Student: The target is a JAB domain-containing protein from Xanthomonadaceae: MNRFAVGTLLAATVSLLPFHASAAPPQPVGEFVSEPGEALNDFLLRIAPALDQHTRESGHEVCGMVAQSAGSERFGVRLGSTKGAMTCSMSRSNVPDGMHALNVSIHSHPHTRSVFPTSADVSFYAENPMVSGRMVKRGRPEKVGGAYFSGGDYAAGPGYLVAEGQVLYQEGKGTERNLGNFTLTPGLLAQTN

The starting design is a 63-residue minibinder: MATYEEKADALARAFGALPEEERRSAVAKLRRQGFDPEKLTLAQIGFIYFSRKNGIAFFSSLD

The two are predicted to dock like this:
């Protein structure tokens, strides 16, 4: 008799030096390019229904990085989803071919103020605990923001938000403004009046 | 899998190891963007700095 087994492994130190954050590749949602002469804000207002519709239909946030062509005549964005009900992430270089990123983003928020996290949301917060400081679980609904920017959204830098029929913009706390309202998906809406 | 504390410590150490001018510039940029850097931990500042420098954008509606 005698077998002792104390297994404690140790020490596993995880080396995160320097910080490295890695995002799963997003599922494509759509790619859009502005018309000649179209101002950026007008372009983003025109495509906002595409983010909104995808979020309404899938229950998932959509995000993208704004880009510009060589010669500065066109803006573009490649929209994607990481299948989070309350999160989205991507490489800042995930932009249309032949364009360069402007380091300005656009993303959507849920259509409700409470969501059940998906497995992608759980992984997002587990891998990136500094974004919110909280964990989430699939079986427990979370209160989420509507038409306003979260602390994590400010940390991502300048950006546009599609939420509650509005497009909002911020380039830092205290700079928020509503750029305009939109109705449901362009071309799918019945005529009113 | 790194814990929250291990990730926070790594971020704080990595940011603190940057040249002083680079650290001051990063903090000044945060202040221009409306953060109060005195209310942020060094790990939080490091997270913002390195996520942007590593080219990843994170969006969350949890607040």
């Amino acid at each position: 008799m005698n077998r002792f087994a104390v297994g404690t492994l140790l020490a596993a130190t995880v080396s995160l030096l320097p910080f490295h954050a890695s995002a799963a590749p997003p599922q494509p949602v759509g790619e859009f390019v502005s018309e000649p002469g179209e101002a950026l804000n007008d372009f983003l207002l025109r495509i906002a229904p595409a983010l909104d519709q995808h979020t309404r239909e899938s229950g998932h946030e959509v995000c993208g990085m704004v880009a510009q062509s060589a010669g500065s005549e066109r803006f573009g964005v490649r929209l994607g989803s990481t299948k989070g009900a309350m999160t989205c992430s991507m490489s800042r270089s995930n932009v249309p071919d032949g364009m360069h990123a402007l380091n300005v983003s656009i993303h959507s928020h849920p259509h409700t103020r409470s969501v059940f996290p998906t497995s992608a949301d759980v992984s997002f917060y587990a891998e990136n605990p500094m974004v919110s400081g909280r964990m989430v679980k699939r079986g427990r609904p979370e209160k989420v923001g509507g038409a306003y920017f979260s602390g994590g959204d400010y940390a991502a830098g300048p950006g546009y938000l599609v939420a509650e029929g509005q497009v909002l913009y911020q380039e830092g706390k205290g700079t928020e403004r509503n750029l305009g309202n939109f109705t449901l998906t362009p071309g799918l809406l019945a005529q009113t009046n | 899998m790194a814990t929250y504390e291990e990730k926070a410590d790594a971020l704080a150490r990595a940011f603190g190891a940057l040249p002083e001018e680079e650290r001051r510039s990063a903090v000044a940029k945060l202040r221009r963007q409306g953060f109060d850097p005195e209310k942020l931990t060094l790990a939080q500042i490091g997270f913002i700095y390195f996520s942007r420098k590593n080219g990843i954008a994170f969006f969350s509606s949890l607040d």

Where does it sit?

Tutor: Binder residues 56 to 60 form a strand that pairs with the target strand carrying C88 and M90, and the tail beyond reaches target E61 and M86. The binder's first and third helices cover target F19 and M130. However plausible, the structures and binding effects here are all predictions, not measurements. Each variant is built on the best design so far, the incumbent, and compared with it.

Student: Binder Y4, in the first helix, rests on target P129 and M130. I'm tempted to drop Y4F. Would I miss a better binder?

Tutor: No, it is predicted to bind about the same. The ring keeps both contacts and adds target G133 and M135, so the hydroxyl seems dispensable. The starting design stays.

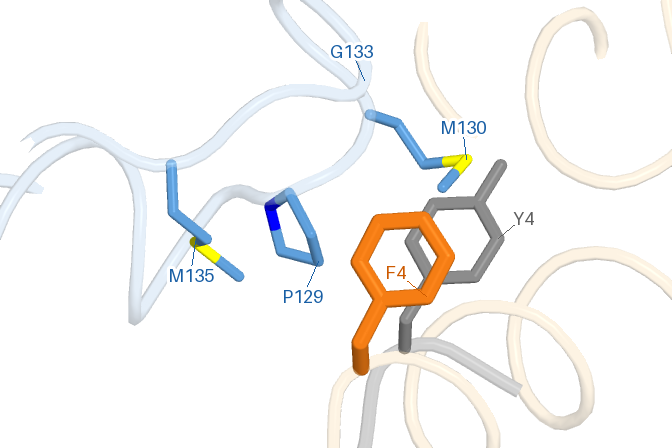
Y4F, with the old side chain gray, the new one orange, and target P129, M130, G133 and M135 blue. The close-ups each come from a single predicted structure, whose polar contacts are dashed; only those that persist from model to model count as bonds in the text.

Student: In the binder's strand, S60 touches target F124 and hydrogen-bonds to Y125. Can S60T out-bind the incumbent?

Tutor: No, it ties in the predictions. Threonine keeps the bond to target Y125, adds one to the M86 backbone and meets V131, but leaves F124. These changes may cancel out.

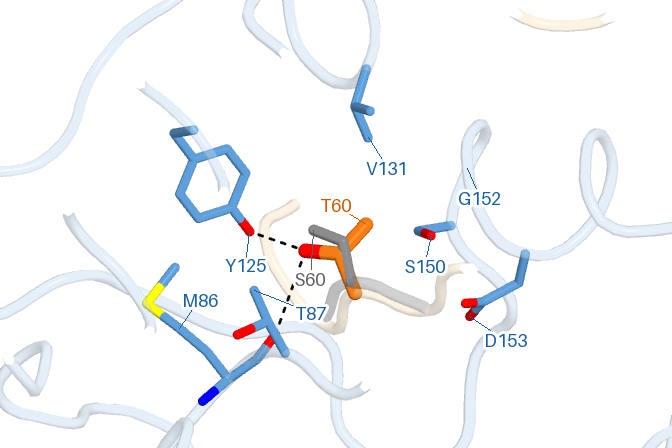
S60T beside target M86, Y125, V131, S150 and D153.

Student: Binder A57 pairs with the backbone of target M90 and touches R92. Should A57Y bind worse than the incumbent?

Tutor: No, it is expected to bind better, and becomes the incumbent. Tyrosine preserves the strand pairing and lies against target M65, M90, R92 and A156, probably covering nonpolar surface that alanine is too short to reach.

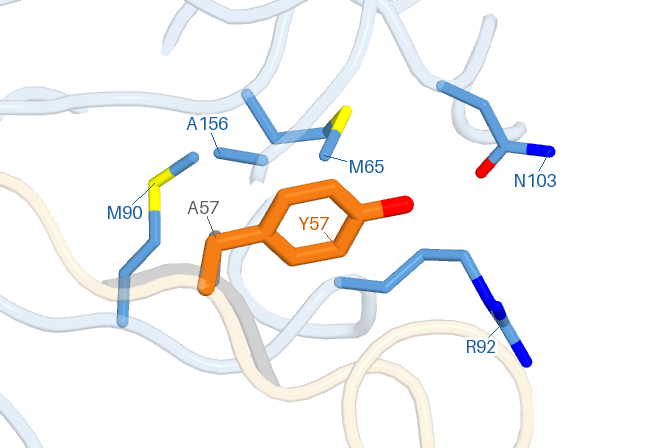
A57Y beside target M65, M90, R92 and A156.

Student: Y57I replaces the ring touching those four residues with a branched side chain. Is the effect on affinity positive, negative, or null?

Tutor: Null, as modelled. Isoleucine reaches the same four target residues, which suggests that aromaticity is unnecessary here. Tyrosine stays.

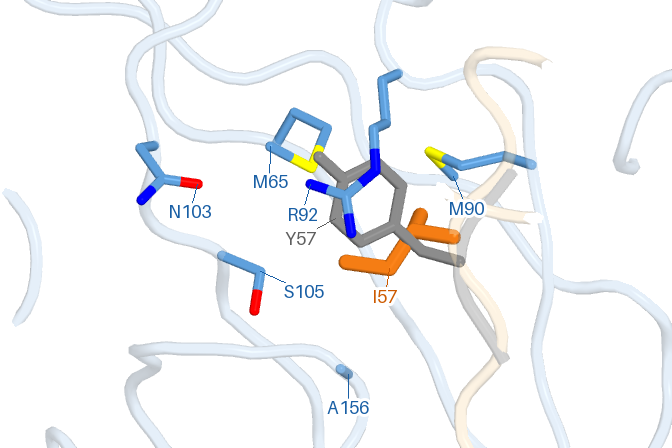
Y57I among target M65, M90, R92 and A156.

Student: The binder's terminal D63 lies against target S150. Could D63T give a tighter hold?

Tutor: No, the predicted hold stays similar. Threonine hydrogen-bonds with target R134 and K143 and touches V144, but bonds at a chain end may do little more than replace those to water.

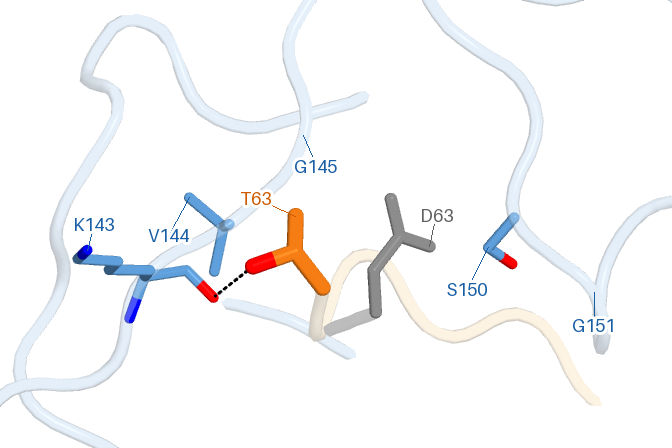
D63T near target K143, V144 and S150.

Student: Next door, binder L62 contacts target M86, Y125 and R134. Tighter or looser binding after L62Q?

Tutor: Neither, really, by prediction. Glutamine still meets target M86 and Y125, and trades the R134 contact for hydrogen bonds to S132 and E142. This mixed surface appears to accept either chemistry.

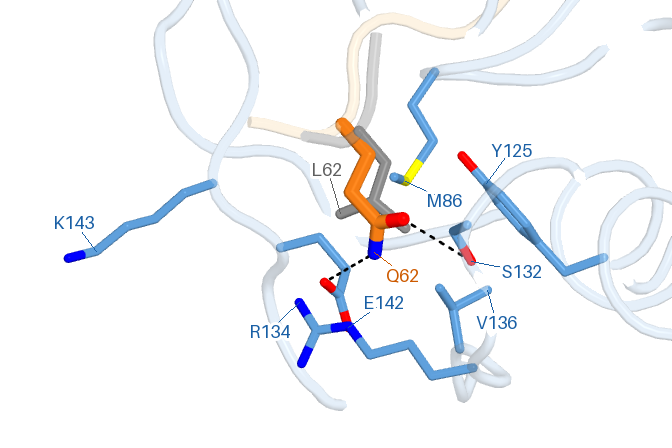
L62Q with target M86, Y125, S132, R134 and E142.

Student: Binder A14, in the first helix, has no consistent contact with the target. Would dropping A14N from the panel cost me a better binder?

Tutor: No, computed binding is about the same. Asparagine only grazes target L17, so the position is probably too peripheral for this substitution to matter.

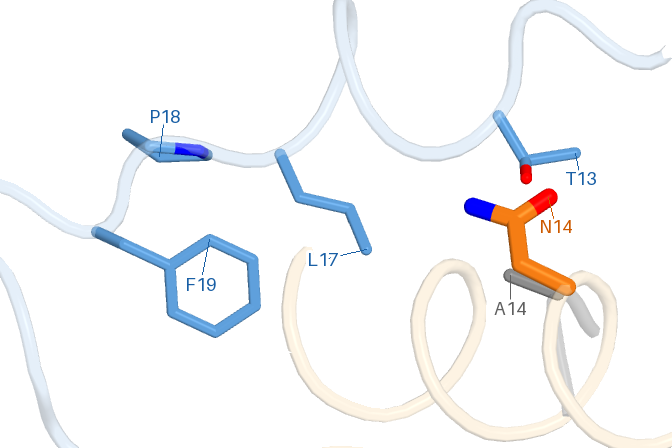
A14N near target T13, L17, P18 and F19.

Student: Back in the strand, binder F58 sits against target S89, F124, N128 and V131. Can F58L out-bind the incumbent?

Tutor: Yes, it is predicted to, and the incumbent becomes A57Y+F58L. Leucine keeps target F124, N128 and V131, loses S89 and gains no partner, so the contacts don't explain the improvement. Perhaps the smaller side chain fits more comfortably.

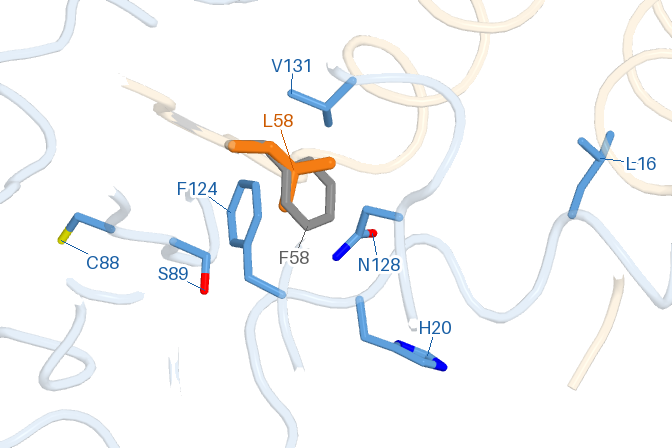
F58L beside target S89, F124, N128 and V131.

Student: Binder Y57 still touches target M65, M90, R92 and A156. Should Y57F, which removes its hydroxyl, bind worse?

Tutor: No, it is expected to match the incumbent. Phenylalanine makes all the same contacts, so the hydroxyl apparently contributes little.

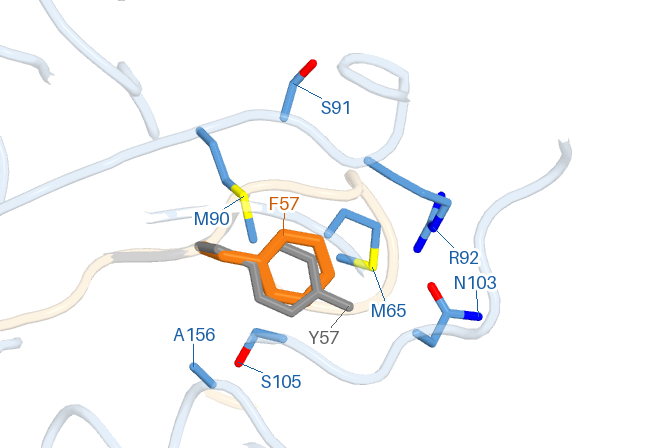
Y57F with target M65, M90, R92 and A156.

Student: Y57V puts a much smaller residue on that same patch. Is its effect on affinity positive, negative, or null?

Tutor: Null, in the predictions. Valine retains the backbone pairing, but its side chain meets only target M90. Tyrosine, isoleucine, phenylalanine and valine share that packing and alanine lacks it, so it may be the contact that counts. The incumbent keeps tyrosine.

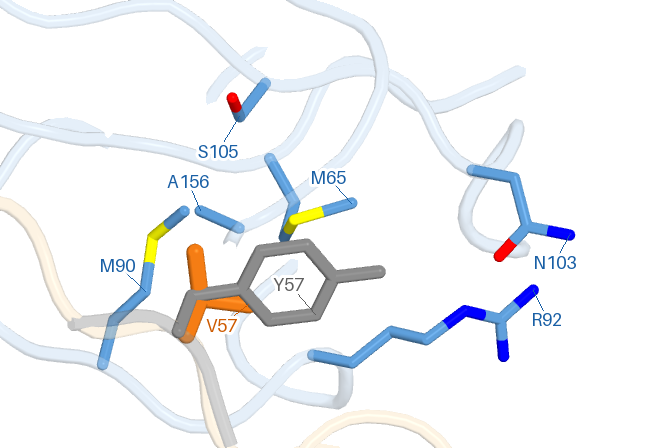
Y57V near target M65, M90, R92 and A156.

Student: Binder L58 nestles among target F124, N128 and V131. Could L58Q tighten the hold?

Tutor: No, the modelled hold is looser, so leucine stays. Glutamine keeps target F124 and hydrogen-bonds to N128, but loses V131. The new bond probably fails to repay the cost of stripping water from an amide in a largely nonpolar spot.

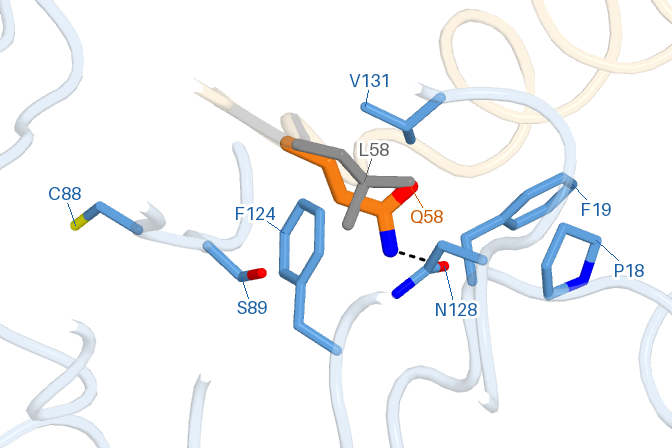
L58Q beside target F124, N128 and V131.

Student: The binder's next strand residue, F59, occupies a pocket lined by target C63, C88, M90, S105, H107 and A156. Tighter or looser after F59H?

Tutor: Neither, as computed. Histidine gives up packing against target C63, C88, M90 and A156, but hydrogen-bonds to S105, H107 and D153. The pocket has a polar side, and bonding there plausibly offsets the lost packing. Phenylalanine stays.

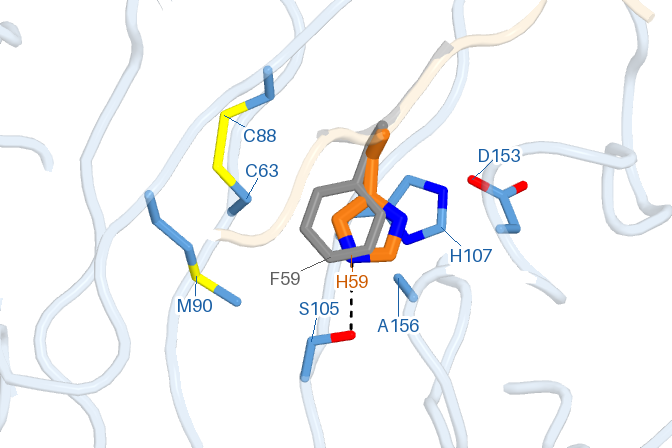
F59H among target C88, S105, H107 and D153.

Student: In the tail, binder S61 hydrogen-bonds to target E61 and the backbones of M86 and G145, and touches P110 and V144. If I drop S61N, do I miss a better binder?

Tutor: No, predicted binding is much the same. Asparagine bonds to the same three partners and touches target H109 in place of P110. Either small polar residue seems able to sustain this network.

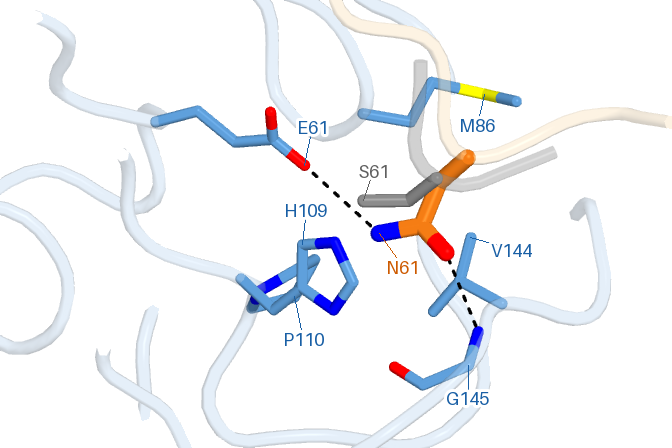
S61N with target E61, M86, H109, P110 and G145.

Student: In the incumbent, A10 of the first helix makes no lasting target contact. Can A10E out-bind it?

Tutor: No, the prediction is a tie. Glutamate finds no steady partner either, and its charge presumably stays in water.

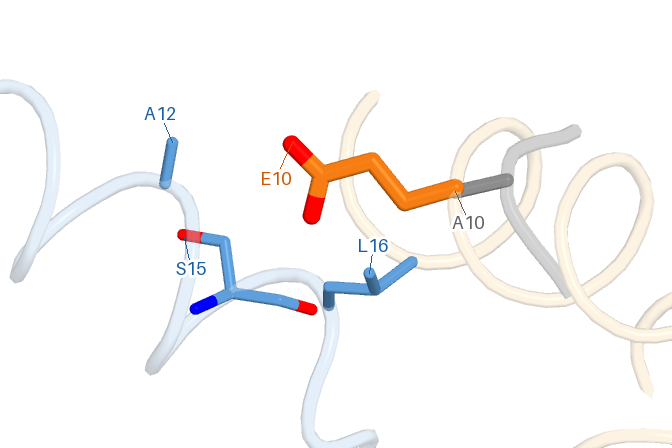
A10E near target A12, S15 and L16.

Student: Returning to binder F59, in its pocket by target C63, S105 and H107, should F59I bind worse than the incumbent?

Tutor: Yes, it is predicted to be far worse. Isoleucine keeps the strand pairing and target C88, M90 and H107, but loses C63, S105 and A156. Binder Y57 also loses target R92 and A156. Since histidine is tolerated, the pocket likely needs a flat ring reaching target S105, and hydrophobicity alone won't do. Phenylalanine remains.

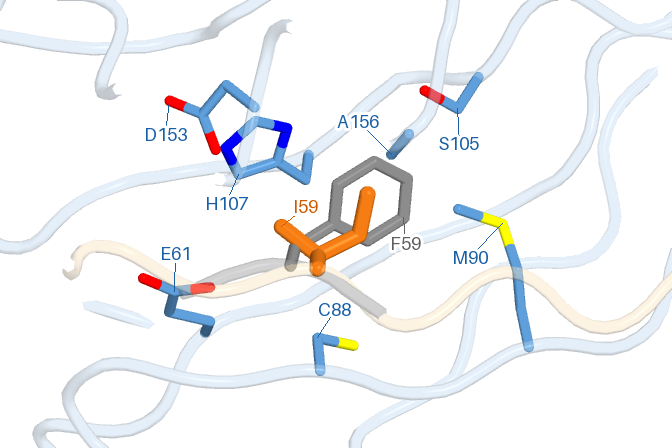
F59I among target C88, M90, S105, H107 and A156.

Student: Binder F50, in the third helix, leans on target F19. Is the effect of F50W on affinity positive, negative, or null?

Tutor: The computed effect is null. Tryptophan rests on the same target residue and finds no other, so its extra bulk seems to go unused.

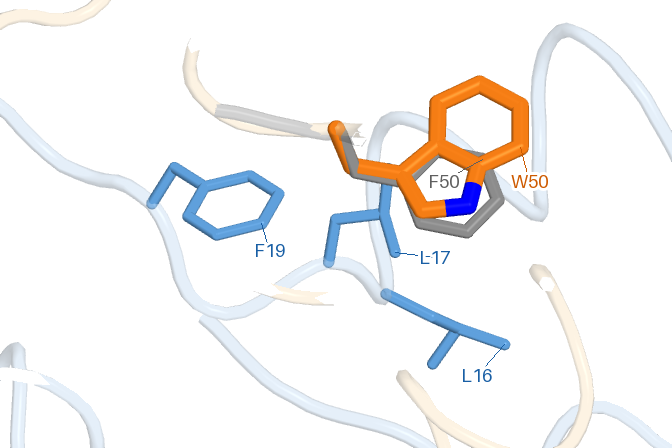
F50W beside target L16, L17 and F19.

Student: Binder L11, in the first helix, touches target F19 and M130. Could L11F give a tighter hold?

Tutor: Yes, a tighter hold is predicted, and L11F joins the incumbent. Phenylalanine keeps both contacts and extends to target L17 and P18. The broader ring probably buries more of this hydrophobic loop.

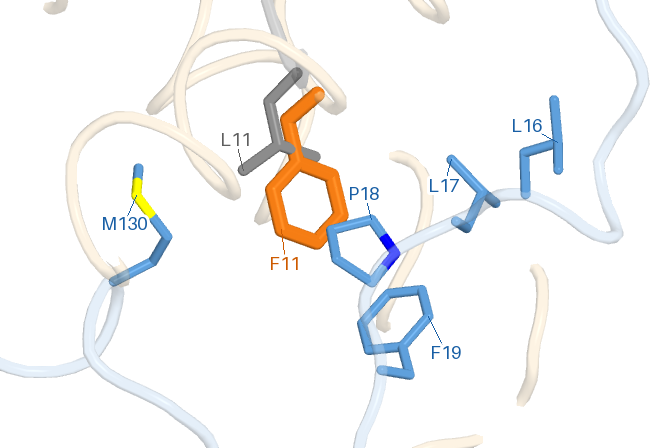
L11F with target L17, P18, F19 and M130.

Student: Which design is best overall?

Tutor: A57Y+F58L+L11F, which is predicted to bind far better than the start, with a confidently modelled interface: MATYEEKADAFARAFGALPEEERRSAVAKLRRQGFDPEKLTLAQIGFIYFSRKNGIYLFSSLD

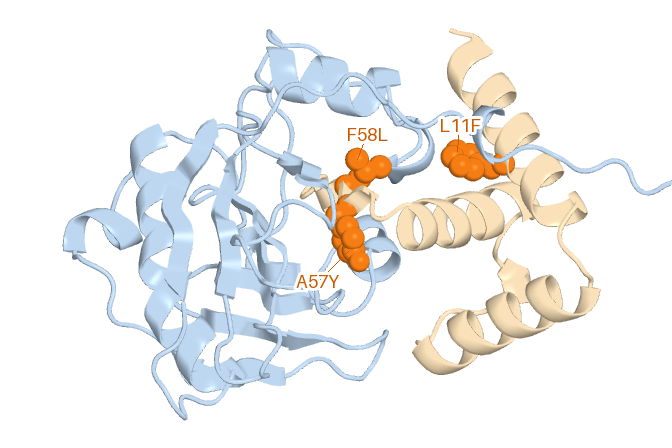
The final complex, with the target pale blue, the binder pale orange, and the side chains changed by A57Y+F58L+L11F as orange spheres.

Student: So what does this target want from a binder?

Tutor: The predictions favor a strand paired with target C88 and M90, bearing three well-matched side chains. Binder position 57 wants something larger than alanine that packs against target M90, whether aromatic or branched. Position 58 does best with leucine against target F124 and V131, ahead of bulkier phenylalanine and polar glutamine. Position 59 wants a ring, phenylalanine or histidine, and isoleucine there is the substitution most to avoid.

Away from the strand, they favor phenylalanine over leucine at binder position 11, spanning target L17, P18, F19 and M130. The binder's tail tolerates the polar substitutions tried, but new hydrogen bonds there bring no clear predicted gain, and neither do polar residues at positions 10 and 14 or a larger ring at position 50.